User: The target is the Bacillus arginine repressor: MNYPYGSDEFNIDIDIRRQFIFYASDKKLALVLEKLAHMSVNITGILVAKDKSRKNFVRLVAGAPEGQTQESLRAARRILHNLGIRYKEIEIIVANTETPAGVPGFINQIYGLLWCRTEVKALFFGEENAIFITVSDVRKAIEALTQHCARRCSTDSYCD
The starting minibinder is: MRRARIRIYEKGDGFDVYADADDDDGFDELEYQIPDLEDLIELLEILLEQFKDYDIEIEFYPER

Here is the predicted structure of the unmutated complex.
């Protein structure tokens, strides 16, 4: 019997999407979510955390699991703008694996490939167990996650 | 009158856009990574409306 956790290597499939980053009061956040739902805009990834001022800090990835459409992006931009919410719109990495659910180690592999190569600013789960990752250098992150036998930050092993 | 600055950097196939203003809005600087010209135009319409009561400066930095 093979122990999947002991193999340490997942096949990582990545996609690059846009995330929206903003602060919102409870009421404005509720309105953002309501208006997105009214326009049938899916949210595949979301992080909401209270900051020290009791406002919500939000990272939101609009679009379906299959893909992020321009229509979804434009709807999100307009909803945020119409509510008077200033926002950032930057890239986010969406990582998936074919390994069955319940096999541990995927986050360990992702973080272990990234932390010495780029700052990991956020890491959270989204729809269908995708891992959403914000980094300071997206190109370095893509190289690290897609290289065959990529070297982990804490080891000297590599694949030729 | 408050001032706002929009900086546009041409990068590869898209644009990096930064907006800053003399405001306290939880961000020191807004950042947008925009994939093409059509989305840049839409973003600029949004930003110009957002800062309509400001003295707006727009700077464009081509890649070369």
């Amino acid at each position: 019997m093979n122990y999947p956790y002991g193999s340490d290597e997942f096949n990582i499939d990545i996609d690059i999407r846009r995330q929206f980053i903003f602060y919102a009061s409870d009421k404005k956040l509720a309105l953002v979510l309501e208006k997105l739902a009214h326009m049938s805009v899916n949210i595949t990834g979301i992080l909401v955390a209270k900051d020290k001022s009791r406002k919500n800090f939000v990272r939101l990835v609009a679009g379906a699991p299959e893909g992020q459409t321009q229509e979804s992006l434009r709807a999100a931009r307009r909803i945020l703008h119409n509510l008077g919410i200033r926002y950032k719109e930057i890239e986010i990495i969406v990582a998936n694996t074919e390994t069955p659910a319940g096999v541990p180690g995927f986050i360990n592999q992702i973080y272990g490939l990234l932390w010495c190569r780029t700052e990991v600013k956020a890491l959270f789960f989204g729809e269908e167990n995708a891992i959403f990752i914000t980094v300071s250098d997206v190109r370095k992150a893509i190289e690290a996650l897609t290289q065959h036998c990529a070297r982990r930050c804490s080891t000297d092993s590599y694949c030729d | 009158m408050r001032r706002a600055r929009i900086r546009i950097y041409e990068k590869g196939d898209g644009f990096d856009v930064y907006a800053d203003a003399d405001d306290d809005d939880g961000f020191d600087e807004l950042e947008y990574q925009i994939p093409d010209l059509e989305d840049l135009i839409e973003l600029l319409e949004i930003l110009l409306e957002q800062f309509k009561d400001y003295d707006i400066e727009i700077e464009f930095y081509p890649e070369r």

Advisor: All structures and binding effects here are model predictions, so experiments might show otherwise.

User: Should the binder's E42→V variant bind worse than the starting design?

Advisor: Yes, far worse, by prediction. E42, on the binder's first helix, forms salt bridges with the target's R74 and R77. Valine cannot, which may explain why no reliable complex emerges.

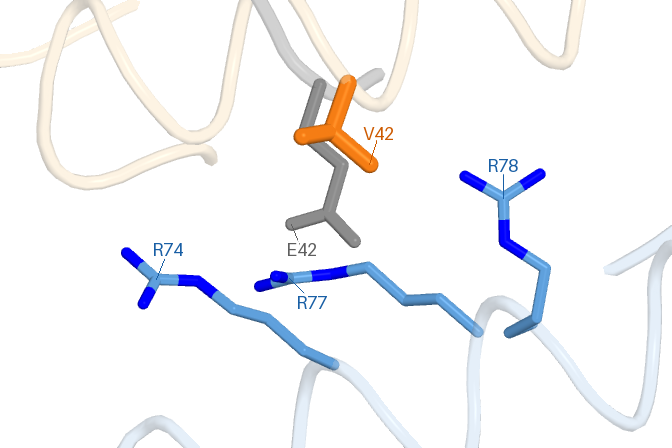
E42→V near the target's R74, R77 and R78, with the old side chain gray, the new one orange and target residues blue. The close-ups each come from a single predicted structure, whose polar contacts are dashed; the text goes by what most predictions agree on, which may be fewer bonds.

User: How does E42→K + E49→K alter the interaction?

Advisor: It is predicted to weaken greatly, with no dependable pose. Besides the E42 salt bridges, the parent has E49 hydrogen bonding to the target's H81. Lysines facing this arginine-rich helix are probably repelled.

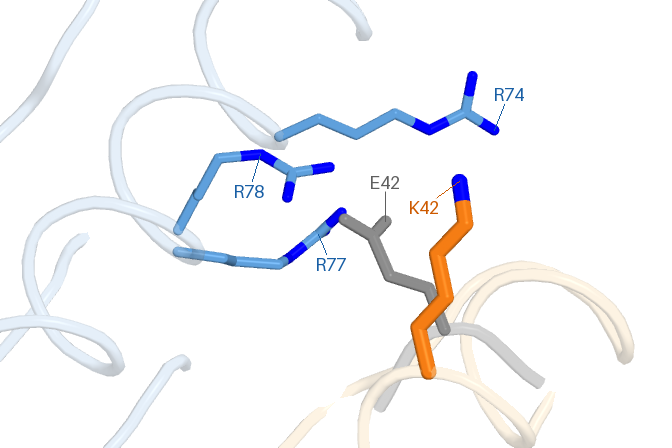
E42→K beside the target's R74, R77 and R78.

User: If the parent acquires E29→D + E31→D + I46→L, which way does binding move?

Advisor: Sharply downward, the model suggests, and the placement becomes uncertain. Binder E29 grazes target K88, E31 pairs backbones with target E89, and I46 rests on target R77 and H81. Aspartate suits strands poorly and might disturb the pairing at 31, but no substitution is isolated.

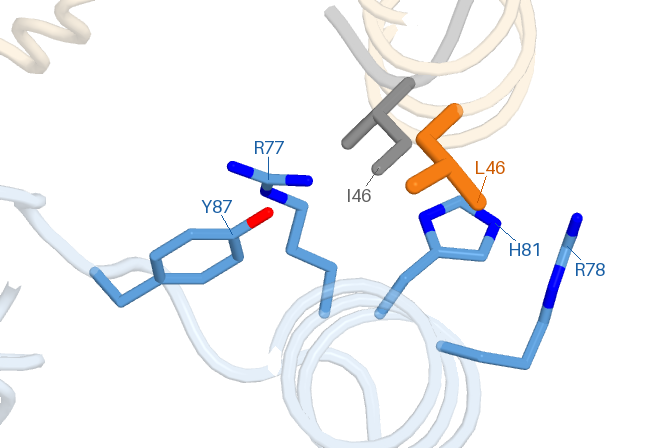
I46→L among the target's R77, R78, H81 and Y87.

User: Should E49→Q bind worse than the parent?

Advisor: Yes, it is expected to. Glutamine still lies against the target's H81 but loses the hydrogen bond. With size nearly unchanged, the carboxylate seems to matter.

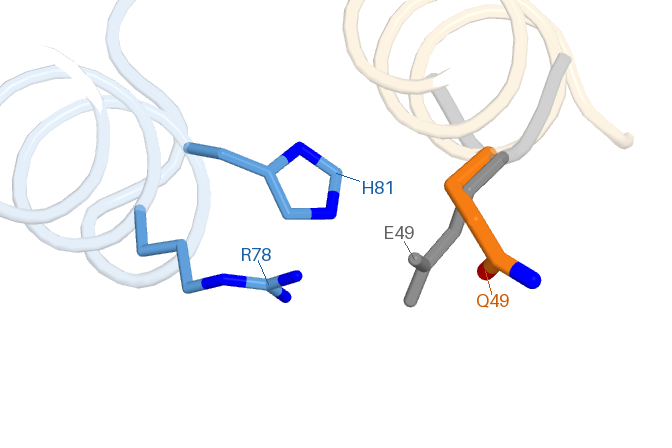
E49→Q beside the target's R78 and H81.

User: What does L30→I + F51→L + Y54→R do?

Advisor: The computed interaction is greatly diminished, without a convincing pose. All three original residues meet the target's loop residue R86, L30 and F51 by packing and Y54 by a hydrogen bond. Reshaping that pocket while adding a positive charge plausibly makes it inhospitable to arginine.

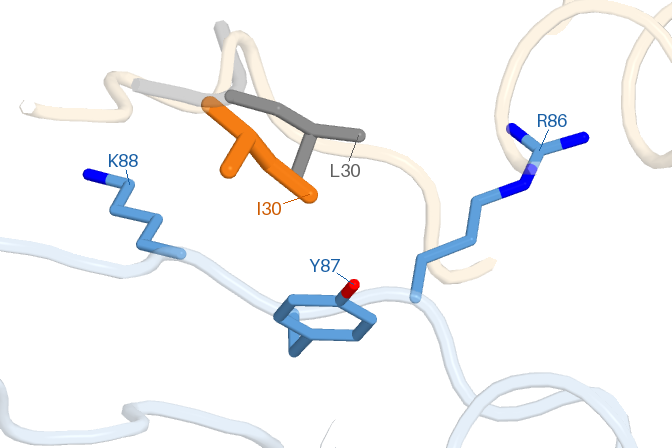
L30→I laid onto the parent's pose, near the target's R86, Y87 and K88.

User: Where would D23→S + I34→F + L43→H take binding?

Advisor: Far downward in the prediction, with no settled complex. Serine cannot keep D23's salt bridge to target R86. Binder I34 only brushes target R18 and E89, and L43 target Y87, so rings there might crowd the interface. The causes cannot be separated.

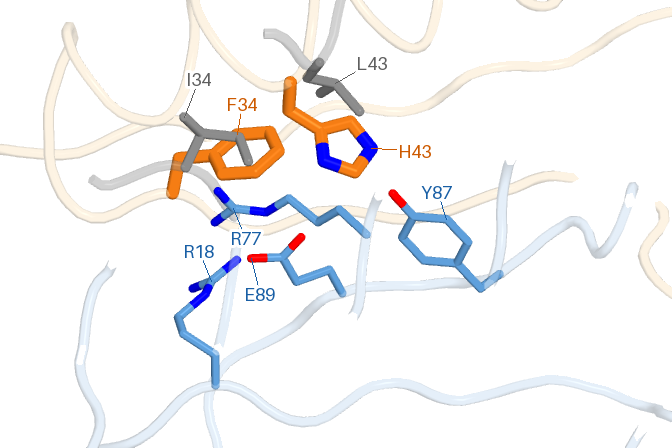
L43→H + I34→F near the target's R18, R77, Y87 and E89.

User: Should I34→M + D39→E bind worse?

Advisor: No, it should bind better, and it becomes the parent. M34, on the binder's third strand, sits against target E89, which isoleucine hardly reached. On the helix, D39 bridged target R74 and R77, whereas E39 bridges R18 and R77 and hydrogen bonds to Q70, despite nearing the like-charged E89. Longer reach may help at either position.

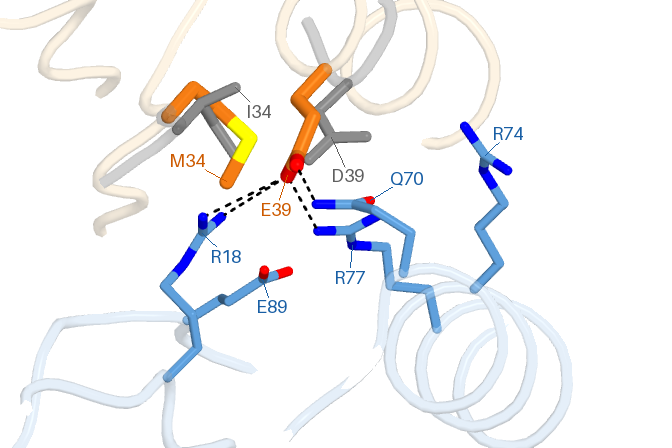
D39→E + I34→M among the target's R18, Q70, R74, R77 and E89.

User: How does E29→D + I46→L affect the interaction now?

Advisor: It is predicted to be diminished. D29 still skims target K88, and L46 contacts target R77 and H81 as isoleucine did, so the contacts do not explain the loss.

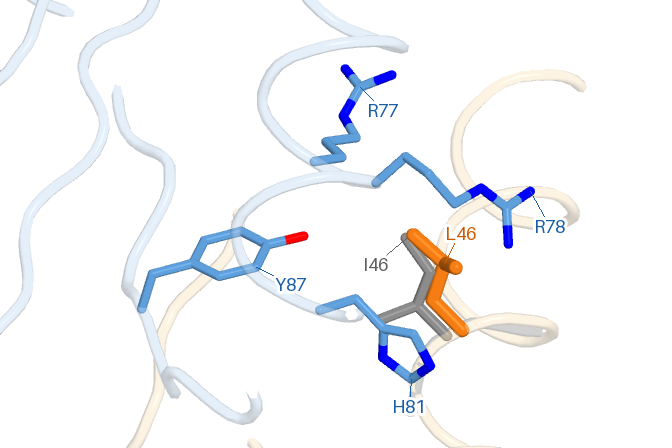
I46→L beside the target's R77, R78, H81 and Y87.

User: Suppose the parent gains E29→D + E39→K + Q50→R. Which way does binding go?

Advisor: Steeply down, by prediction, leaving no trustworthy pose. Alongside the shortening at 29, lysine replaces the acid bridging target R18 and R77, and arginine replaces a glutamine lying against target R86. Repulsion is a likely contributor.

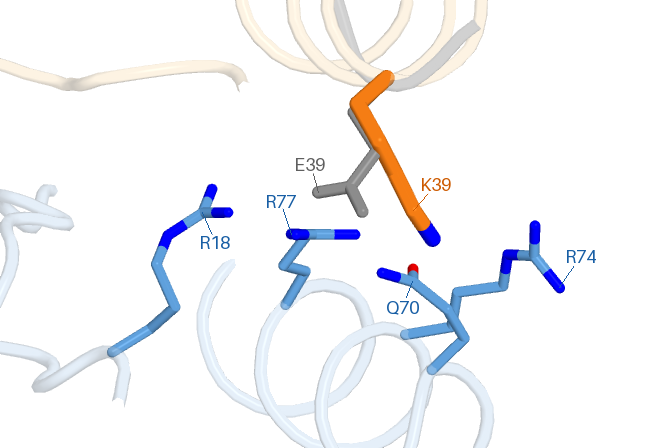
E39→K laid onto the parent's pose, near the target's R18, Q70, R74 and R77.

User: Should Y32→I + F51→M bind worse?

Advisor: Yes, much worse in the model, which cannot place it reliably. Binder Y32 leans on target Y87 and hydrogen bonds to its backbone, while F51 lies against target R86. Both rings and the hydroxyl disappear, and any of these could matter.

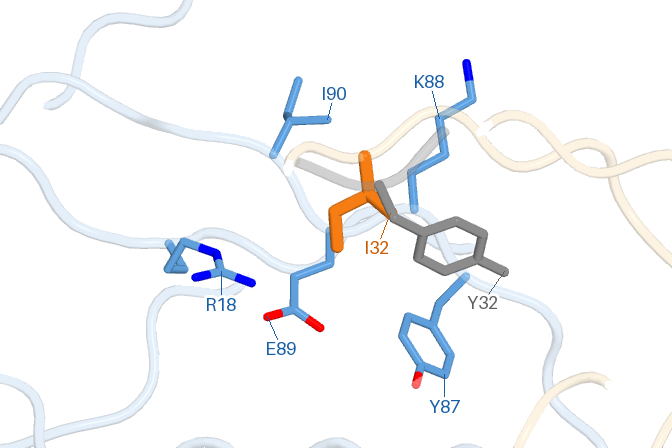
Y32→I laid onto the parent's pose, near the target's R18, Y87, K88, E89 and I90.

User: What does F51→Y do to the interaction?

Advisor: Its predicted strength is about unchanged, and the parent stays. Tyrosine makes only glancing contact with target R86, which loses its bonds to binder D23 and Y54 but gains a salt bridge from D24. The exchange may roughly balance.

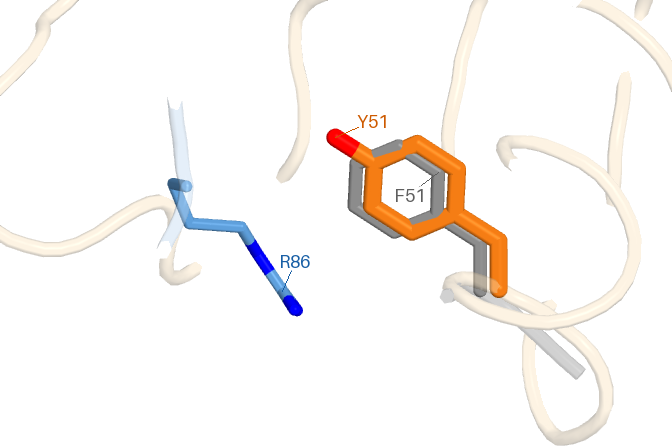
F51→Y beside the target's R86.

User: Would R64→Q move binding?

Advisor: Probably not, as the prediction stays flat. Neither residue at the binder's C-terminus keeps contact with the target, and the substitution is not carried forward.

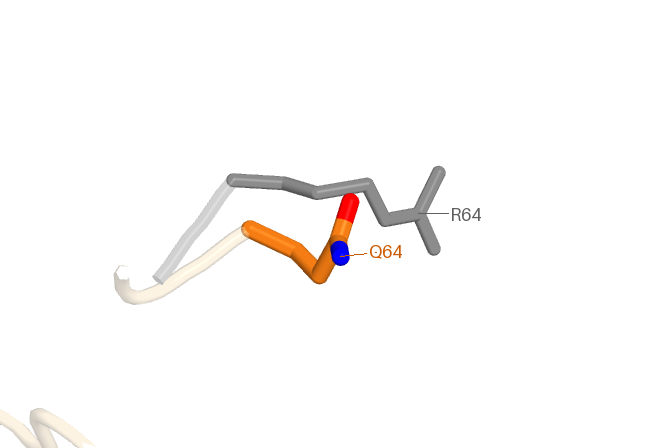
R64→Q, with no target residue close enough to draw.

User: Should G26→D bind worse?

Advisor: No, it is expected to bind better and becomes the parent. This loop glycine scarcely reached target Y23. Aspartate nestles against Y23 and K55 and forms a salt bridge with K55, while binder D24 gains one with target R86. Fuller contact from the loop may account for the gain.

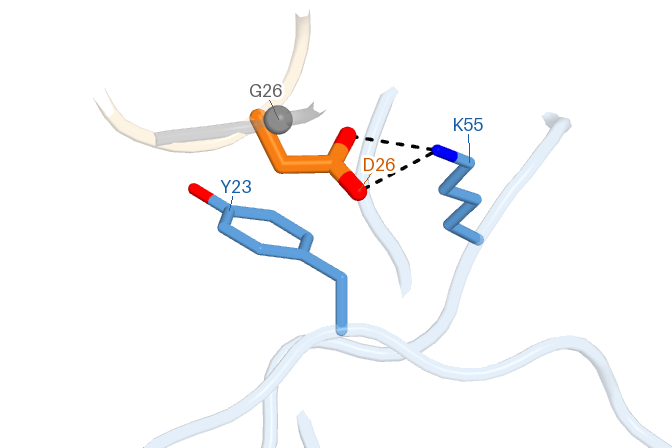
G26→D beside the target's Y23 and K55.

User: How does L30→E + Y32→F alter the interaction?

Advisor: The model has it falling greatly, without a credible pose. Glutamate replaces the leucine supporting target R86, and phenylalanine lacks the hydroxyl for bonding to target Y87's backbone. Either could be responsible, so an extra acid near arginine is no guarantee.

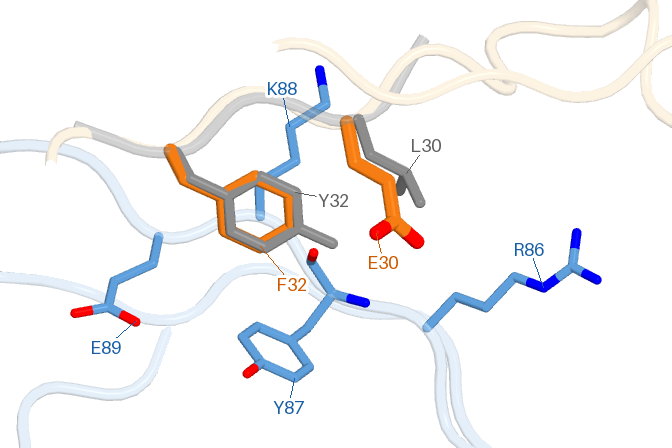
L30→E + Y32→F laid onto the parent's pose, near the target's R86, Y87, K88 and E89.

User: With R2→K + G12→E, where does binding go?

Advisor: Nowhere much, by prediction, so the parent stands. Both positions lie in binder loops without lasting target contact, before or after.

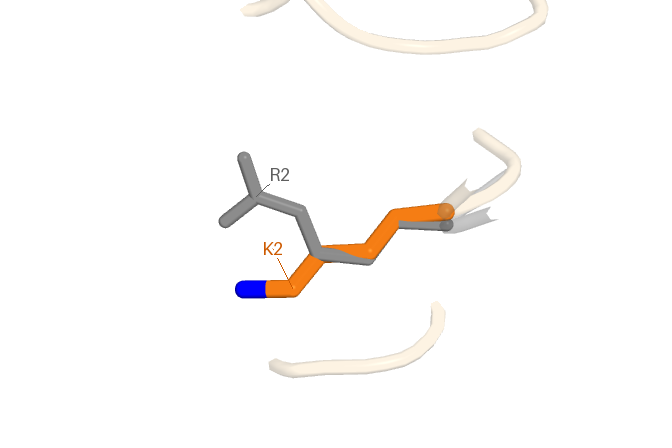
R2→K, with no target residue near enough to show.

User: Should F27→A + Q33→E + E39→D bind worse?

Advisor: Yes, it should be far worse, and no clear pose emerges. Alanine removes a ring resting on the target's I21, F22, Y23 and K88. Q33 pairs with target E89 and bonds to E91's backbone, so glutamate there may be repelled. D39 shortens the side chain reaching target Q70. Their separate effects are unknown.

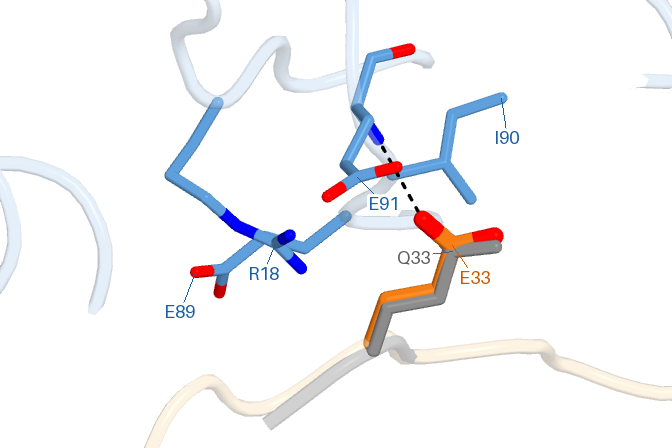
Q33→E among the target's R18, E89, I90 and E91.

User: What is the effect of F15→Y + P35→R + I46→L?

Advisor: The predicted interaction is enhanced, and this variant becomes the parent. Position 15 stays off the interface, R35 brings a like charge near target R18, and L46 keeps the contacts with target R77 and H81. Binder E39 no longer crowds target E89, but E42 loses its bridge to target R77. These contacts do not clearly explain the gain, though they show leucine can fit at 46.

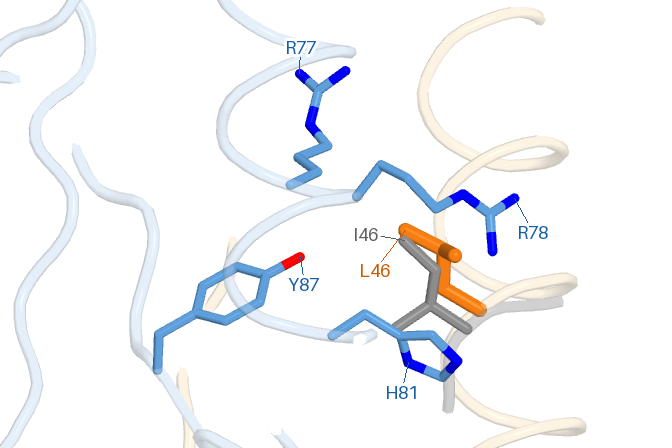
I46→L next to the target's R77, R78, H81 and Y87.

User: If the parent takes D26→P, which way does binding move?

Advisor: It is expected to stay level, so D26 remains. Proline keeps the contact with target Y23 but loses the K55 salt bridge, while binder D25 settles against target R86. Packing or loop shape may therefore matter more here than charge.

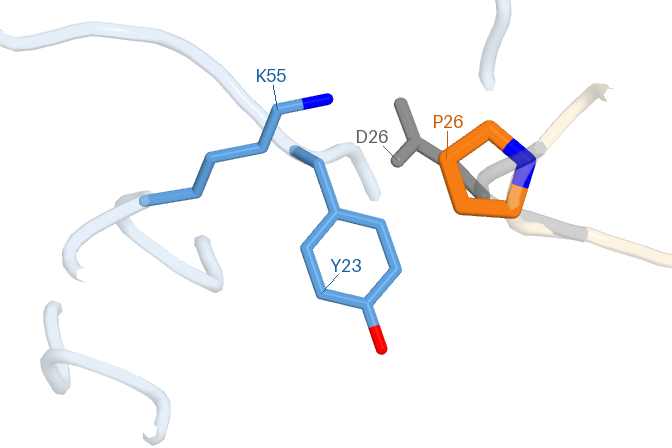
D26→P beside the target's Y23 and K55.

User: Should D24→E bind worse?

Advisor: No, about the same by prediction, and it is not adopted. The longer loop side chain loses its salt bridge to target R86, suggesting that this bridge is dispensable.

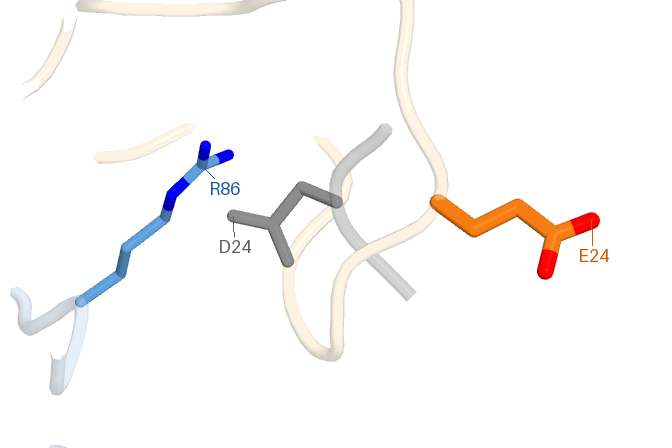
D24→E near the target's R86.

User: Which design is best overall, and what does this target want?

Advisor: The best carries F15→Y + G26→D + I34→M + P35→R + D39→E + I46→L, and is predicted to bind far better than the start, with a confidently modelled interface: MRRARIRIYEKGDGYDVYADADDDDDFDELEYQMRDLEELIELLELLLEQFKDYDIEIEFYPER

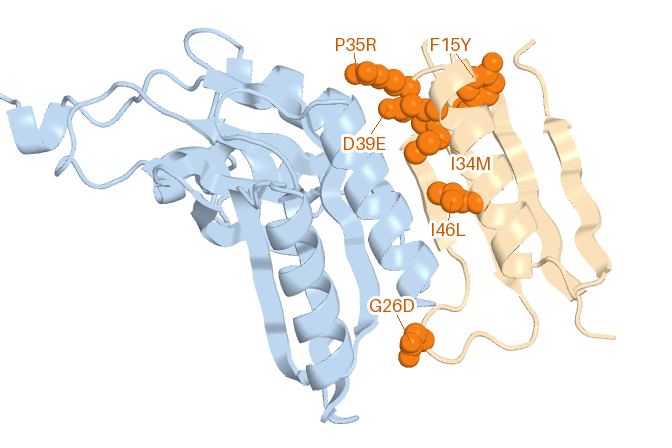
The final complex, with the target pale blue, the binder pale orange and side chains that differ from the start as orange spheres.

The predictions favor an acidic binder helix, with E38 and E42 facing target R74, E39 reaching R18, Q70 and R77, and E49 meeting R78 and H81. A branched hydrophobic residue at 46 covers target R77 and H81.

They also favor keeping binder E31 and Q33 paired with the target's strand at E89, with M34 alongside and tyrosine at 32 against target Y87. Binder D23, L30, F51 and Y54 surround target R86. In the binder's loop, F27's ring covers target I21 through Y23, and aspartate or proline at 26 does better than glycine.

The clearest things to avoid are losing the acid at 42 or 49 and adding positive charges opposite the target's arginine-rich helix or R86. Replacing F27, L30 or Y32 also looks risky, although that evidence comes only from combined substitutions.